The target was a ricin B lectin domain-containing protein from Unidentata, possibly only one domain of it.

Target sequence: MYFRIKNRSQEKYLTVAGSLMDGRATSVCLFPQNGKNTQIWHYSHGLIKSKVNDACLDVIGGRDIPGAKVALWAEHGKPRQKWTHNKDGTITSYLSDQLVLDIKGGDYYDKNHIIVNQLNINELTQKWNFEIL

Starting design, a 93-residue minibinder: SLDEKIAKKLIKKDPISFFGKLSKKQPKLFKKLYVKMAKKNKEEISKKELKKMSPEDIKQEVVADLVEEVEDEDDDEETIKKKALKYAKKLLQ

In silico complex, binder last:
Amino acid sequence: MYFRIKNRSQEKYLTVAGSLMDGRATSVCLFPQNGKNTQIWHYSHGLIKSKVNDACLDVIGGRDIPGAKVALWAEHGKPRQKWTHNKDGTITSYLSDQLVLDIKGGDYYDKNHIIVNQLNINELTQKWNFEIL
Amino acid sequence: SLDEKIAKKLIKKDPISFFGKLSKKQPKLFKKLYVKMAKKNKEEISKKELKKMSPEDIKQEVVADLVEEVEDEDDDEETIKKKALKYAKKLLQ
């Protein structure tokens, strides 16, 4: 099952931003819907995988801290690659139940970076929908 | 500098493989590159935090930062590899 990951408050989507580095170190960003597979994902056993290269959404460096970079990386299945999409719209990292997918600096600029951040239940940049294709 | 001779030979084969080998053979140099990237991104990394990171964690951070810094939507993988290595070389000067 394939889906797009849309911010709940803006028409912006989690997007593969870079070239395909054989599933390694491919950047992700916030971007309007572009009709490309770079915005299409699938979920398997906690892993969020890109349709483009099957690389996994990964908390780079494995750091359990606010502001840690999120990018694509080759599958290894460790907690830094595992996520839960919650009913409140947050996407929680398995690294910590207080660590959620967020937009760097809280700014909705195109191509802005994706991070994990401290959970804040009032923060709209932390709320996402999985739009089934 | 980590010998330009060694770097030139490894770069021709595969830039990503080069960073993997460099992180194992010259961990201090790779840590230096990581710290320089963090400063450019206005991030503070303590010595204690850096010591907790495995060589693989540091490799992941450095490669991700280098690619993000140079990537272009229209560039193929080979072009991105070359740009990343050129940028890393400038940071280490």

The target's site was mostly loops. A greasy patch of Ile60, Trp73, Ala25 and Met21 was bordered by basic residues, including Arg63, Lys69 and Arg80, and the binder laid its acidic fifth helix across it.

All structures and binding outcomes here were computed, and none came from an experiment. Each step mutated the best binder so far, called the template, which was replaced only by a variant predicted to be better.

## Step 1: Position 71

Glu71Lys changed a binder loop residue that hydrogen-bonded to the target's Ser27. Predicted binding was weaker, and the variant had no reliable placement. Lysine cannot accept a hydrogen bond, which may have mattered beside this serine.

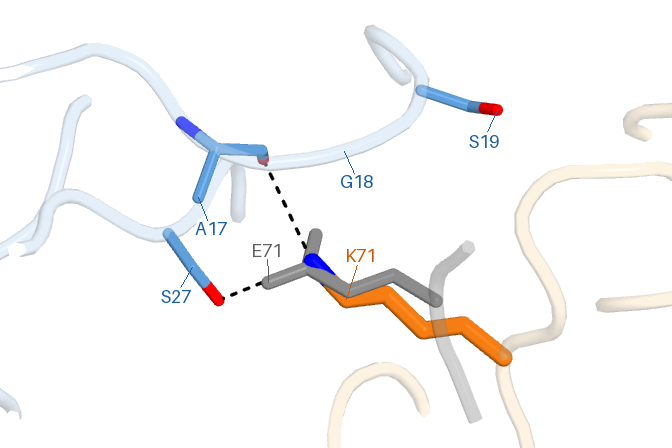
Glu71Lys near target Ala17, Gly18, Ser19 and Ser27, with the old side chain gray, the new one orange and target residues blue. Dashes in these pictures mark polar contacts in a single prediction; only those that persist from model to model count as bonds in the text.

## Step 2: Helix 5 and the following loop

Asp57His, Ala64Lys, Val67Met and Asp75Thr came together. On the target, the old residues had respectively paired with Arg80, rested against Ile60 and Lys69, touched Met21 and grazed Ser19. The variant was far less likely to bind, by the model, and its position was uncertain. Removing an acid and crowding a lysine against the target's Lys69 were both plausible causes.

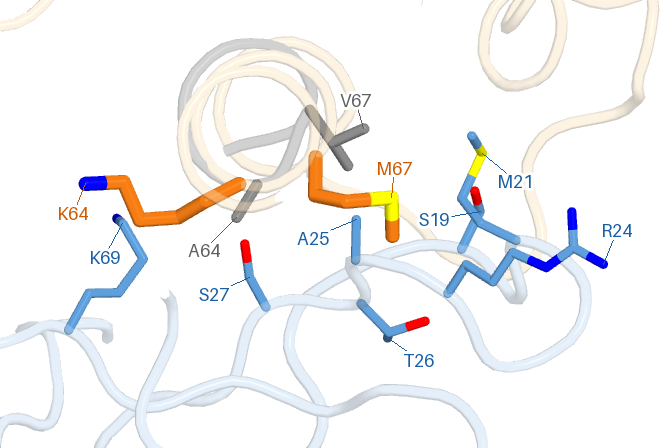
Ala64Lys and Val67Met laid onto the template's pose, near target Met21, Ala25 and Lys69.

## Step 3: Helix 1 and loops

Lys12Gly, Glu43Lys, Ile45Leu and Ser54Asp replaced residues with no lasting hold on the target. The set was predicted to be harmless, but offered no gain and was dropped. The new residues also stayed clear, which probably explained the tolerance.

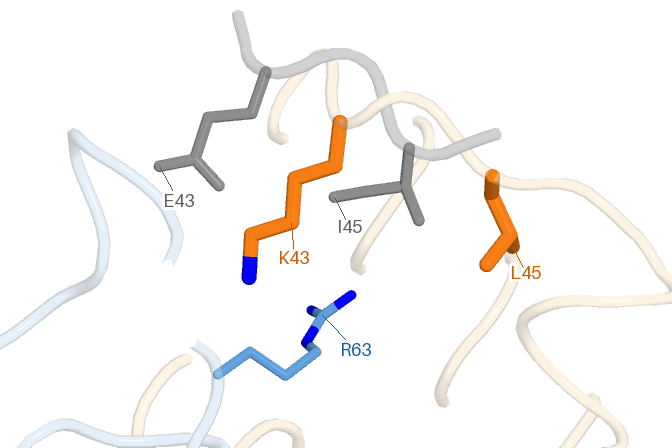
Ile45Leu and Glu43Lys near target Arg63.

## Step 4: Position 57

Asp57Tyr replaced the helix 5 acid that lay against the target's Gly61 and formed a salt bridge with its Arg80. Predicted binding was much weaker, with no dependable pose. Tyrosine has no charge to offer the arginine and was probably too bulky for the spot.

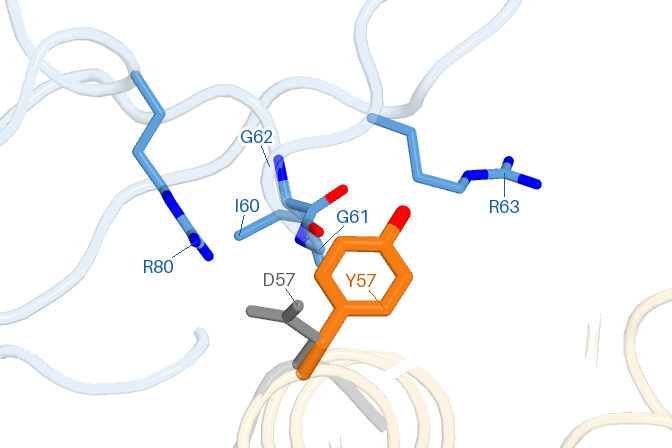
Asp57Tyr laid onto the template's pose, near target Gly61, Arg63 and Arg80.

## Step 5: Four polar positions

Glu49Lys, Gln60Arg, Glu71Asp and Glu73Tyr were combined. The binder's Glu49 had paired with target Arg63, its Glu71 with Ser27 and its Glu73 with Lys111. Its Gln60 had hydrogen-bonded to target Asp58, Arg80 and the Gly61 backbone while lying against Ile60 and Trp73. The combination was predicted to impair binding severely, and no clear pose emerged. Adding positive charge against a basic site was a likely cause.

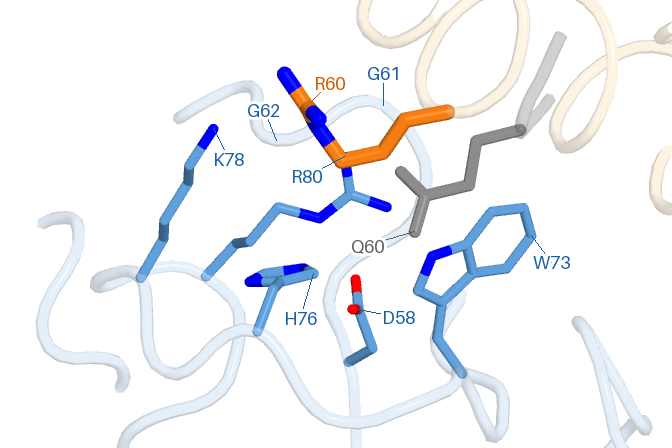
Gln60Arg near target Asp58, Trp73 and Arg80.

## Step 6: Position 75

Asp75Gln altered a loop residue that only brushed the target's Ser19. Predicted binding was essentially unchanged, so the template stayed. Gln75 made no lasting contact. The binder's Glu71 gained a bond to the target's Ser27 backbone while its Glu73 let go of target Lys111, suggesting that salt bridge was dispensable.

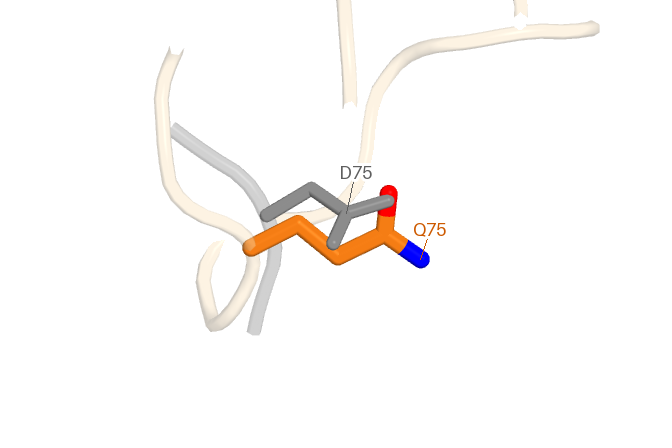
Asp75Gln with the old binder laid onto the new pose, and no target residue close enough to draw.

## Step 7: Positions 59 and 71

Lys59Phe changed a helix 5 residue without a stable target contact, and Glu71Gln changed the partner of the target's Ser27. Predicted binding was much stronger, and this variant became the template. Phe59 settled against target Trp73. Gln71 touched target Gly18 and hydrogen-bonded to Thr26 and the backbones of Ser19 and Ser27. An aromatic ring suits tryptophan, and an amide both donates and accepts hydrogen bonds, so either mutation could have contributed.

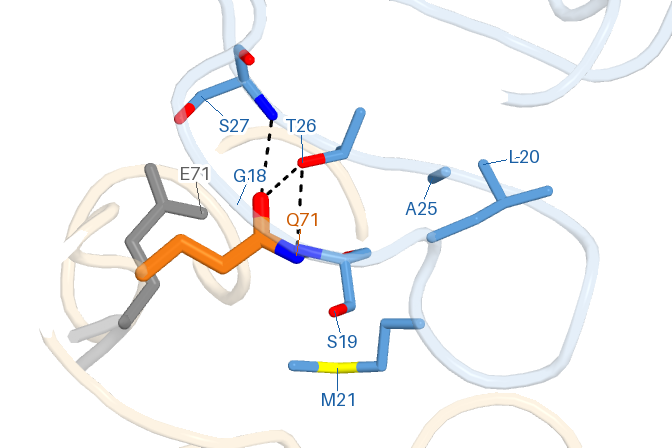
Glu71Gln near target Gly18, Ser19, Thr26 and Ser27.

## Step 8: Positions 67 and 81

Val67Met and Lys81Glu came next. Val67 had nestled against the target's Met21, Ala25 and Thr26, while Lys81 had no persistent partner. The pair was predicted to be harmful. Met67 touched target Leu20 and Ala25, Glu81 stayed unengaged, and Gln71 lost its bond to the target's Ser19. The longer methionine may have fitted this loop less well, though it was not tested alone.

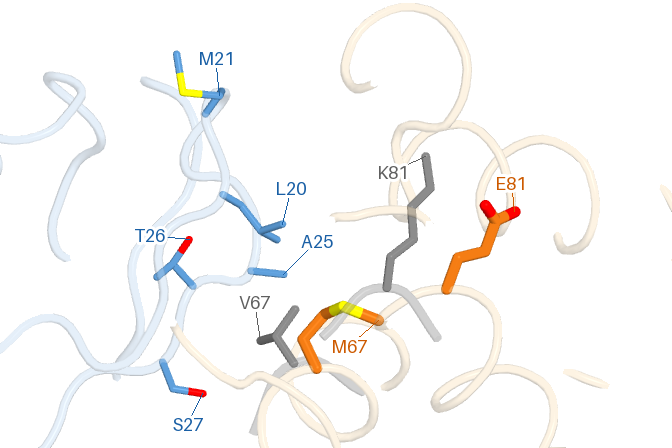
Val67Met and Lys81Glu, with target Leu20, Met21, Ala25 and Thr26.

## Step 9: Position 60 and loops

Glu44Gln, Gln60Gly, Gln71Leu and Glu73Trp altered both glutamines bonded to the target, a residue skimming its Arg63, and one bonded backbone to backbone with its Ala17. By the model, binding became far less likely, with no settled pose. Neither glycine nor leucine can make side-chain hydrogen bonds, and glycine may also have loosened helix 5.

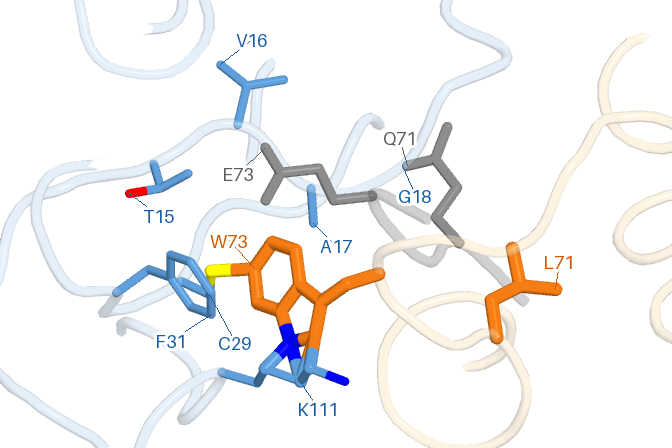
Glu73Trp and Gln71Leu near target Ala17, Gly18, Phe31 and Lys111.

## Step 10: Position 43

Glu43Lys was now tried alone, on a template where this loop glutamate formed a salt bridge with the target's Lys69. It was predicted to improve binding and was carried forward. Lys43 lay near the target's like-charged Arg63, so its own contacts did not explain the gain. The pose shifted, bringing binder Ile16 and Val67 against target Leu20, and Phe59 against Met21, though Val67 left Met21 and Ala25. The benefit may have depended on the template, since the set containing this mutation in step 3 had been neutral.

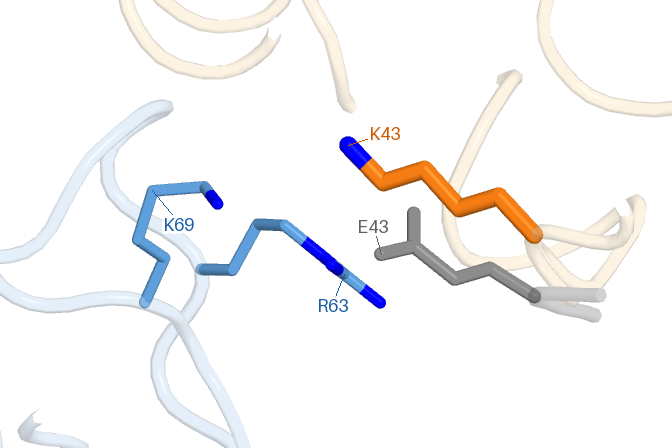
Glu43Lys near target Arg63 and Lys69.

## Step 11: Helices 5 and 6

Gln60Phe, Glu61Val, Glu77Asp and Ile80Val were applied together. Gln60 had held its polar network, Glu61 had paired with target Arg63, and Glu77 and Ile80 had lain along the target loop around Leu20. Predicted binding fell sharply, and no pose was trustworthy. Greasy replacements in helix 5 probably left the target's arginines without partners.

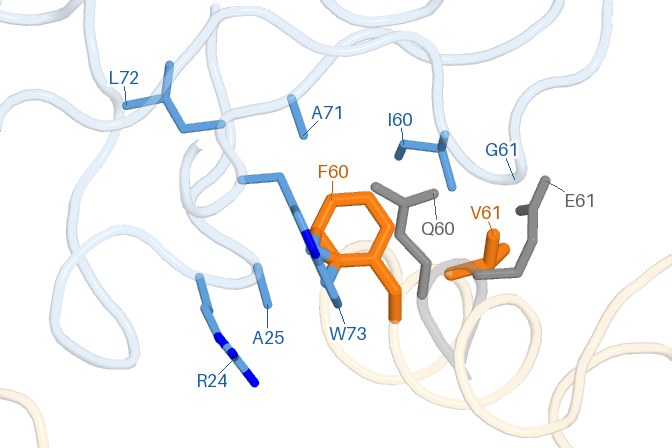
Gln60Phe and Glu61Val near target Ile60, Gly61 and Trp73.

## Step 12: Positions 43 to 63

Lys43Arg, Glu49Leu, Asp57Pro and Val63Ala changed the lysine near the target's Arg63, acids paired with its Arg63 and Arg80, and a valine against its Trp73. The set was predicted to be very harmful, leaving the placement unresolved. Lost charge pairing, a proline in helix 5 and reduced packing could all have contributed.

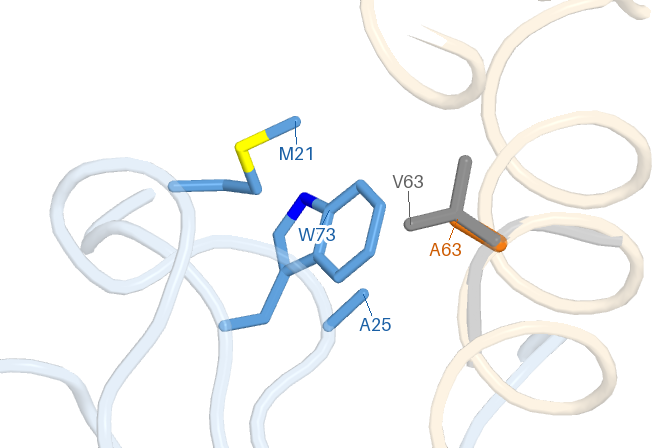
Val63Ala near target Met21, Ala25 and Trp73.

## Step 13: Positions 60 to 80

This step combined Gln60Val, Glu61Arg, Glu68Gln and Ile80Met. Besides the Gln60 network, the old residues had supplied salt bridges to target Arg63 and Lys69 and packing against His113, Gly18 and Leu20. Predicted binding was far weaker, without a credible pose. An arginine facing the target's Arg63 would probably have turned attraction into repulsion.

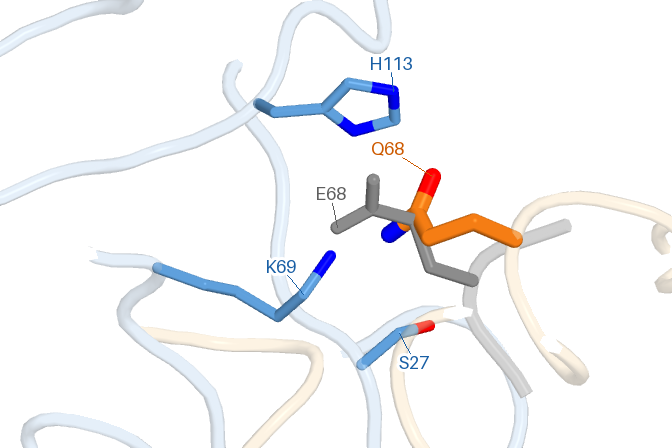
Glu68Gln laid onto the template's pose, near target Ser27, Lys69 and His113.

## Step 14: Positions 43 to 60

Lys43Leu, Glu44Gln and Glu49Asp changed residues around the target's Arg63, while Gln60Glu changed the partner of its Asp58 and Arg80. The model rated binding much less likely and could not place the variant reliably. Glutamate lacks glutamine's hydrogen-bond donor and might have repelled the target's Asp58, although the other mutations could have shared the blame.

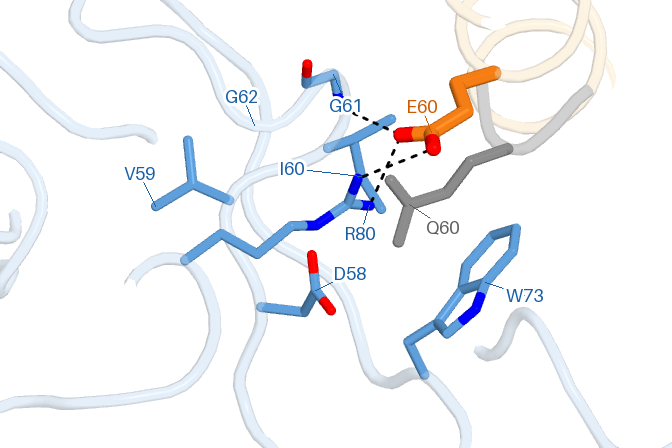
Gln60Glu near target Asp58, Gly61, Trp73 and Arg80.

## Step 15: Helices 4 to 6

Glu49Gln, Ala64Gln, Glu68Ile and Glu77Arg were introduced. The old residues had respectively met the target at Arg63, at Ile60 and Lys69, at Lys69 and His113, and along the backbone from Met21 to Gly23. Together they were predicted to impair binding greatly. Gln64 kept alanine's partners and Ile68 moved to target Ala25, Thr26 and Ser27, but Gln49 and Arg77 made only glancing contact. The binder's Glu69 picked up target Lys69, apparently too little to offset the lost acids.

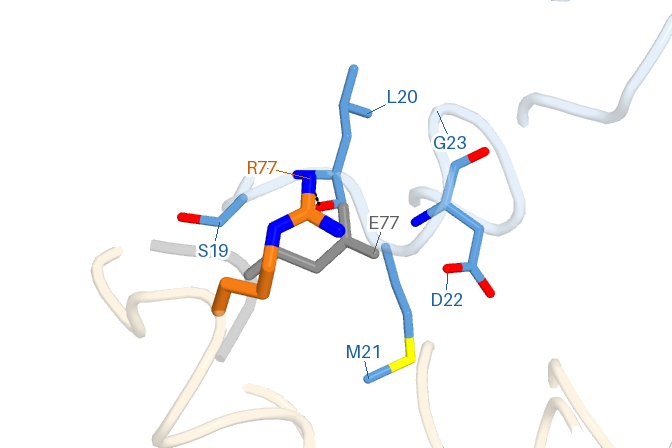
Glu77Arg near target Ser19, Leu20, Met21 and Asp22.

## Step 16: Positions 65 and 78

Asp65Glu lengthened a helix 5 acid paired with the target's Lys69, and Glu78Asp shortened an unengaged acid in helix 6. Predicted binding was much weaker. Neither new residue held the target, and binder Ile16 and Phe59 lost touch with its Met21. The salt bridge may have needed aspartate's exact reach, though the mutations were not separated.

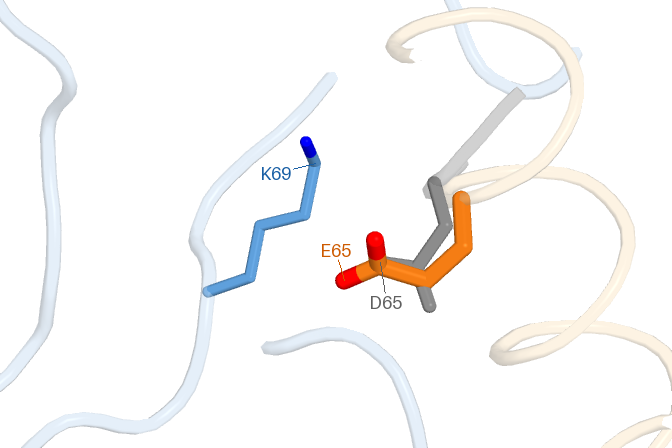
Asp65Glu near target Lys69.

## Step 17: Four peripheral positions

Ala7Phe, Asp14Glu, Asp72Asn and Tyr87Phe replaced residues with no sustained target contact. The set was predicted to be helpful and became the template. Glu14 approached the target's like-charged Asp22, and the others stayed away. Binder Ile16, Phe59 and Leu66 gained packing on target Asp22, Arg24 and Met21 respectively, while some other packing was lost. The contacts offered no clear explanation, and any effect was probably indirect.

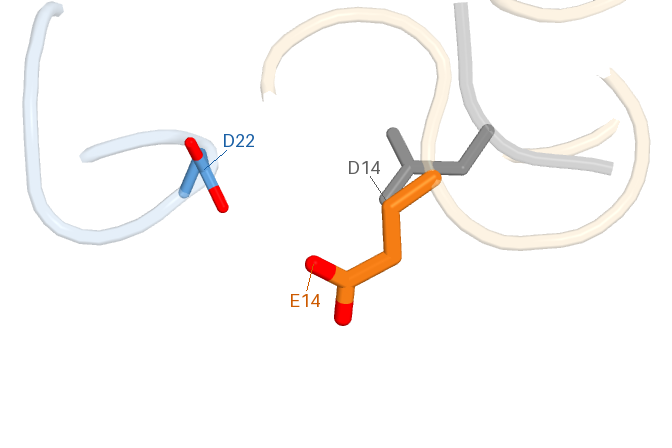
Asp14Glu near target Asp22.

## What the predictions favored

The best design carried Ala7Phe, Asp14Glu, Glu43Lys, Lys59Phe, Glu71Gln, Asp72Asn and Tyr87Phe. Its predicted binding was far stronger than the starting design's, and its interface was modelled with confidence.

Final sequence: SLDEKIFKKLIKKEPISFFGKLSKKQPKLFKKLYVKMAKKNKKEISKKELKKMSPEDIFQEVVADLVEEVQNEDDDEETIKKKALKFAKKLLQ

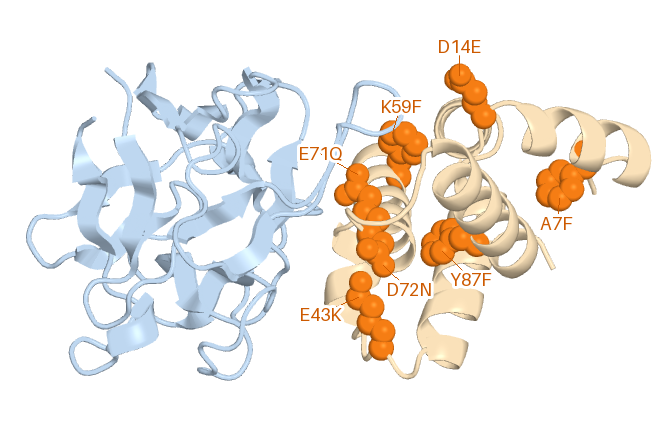
The final complex, with the target pale blue, the binder pale orange and side chains differing from the start as orange spheres.

The predictions favored acids facing the target's basic rim: binder Asp57 for Arg80, Glu49 and Glu61 for Arg63, and Asp65 and Glu68 for Lys69. They favored amides at binder positions 60 and 71, bonding respectively to the target's Asp58 and Arg80 and to its loop from Ser19 to Ser27. Between these, binder Phe59 and Val63 covered target Trp73, the small Ala64 met Ile60, and Ile16, Leu66, Val67, Val70 and Ile80 gathered around Met21.

The clearest things to avoid were tyrosine at binder position 57 and lysine at 71, each tested alone. Combinations that replaced Gln60, stripped acids from helix 5 or lengthened Asp65 or Val67 were also disfavored, making those positions the safest to leave intact.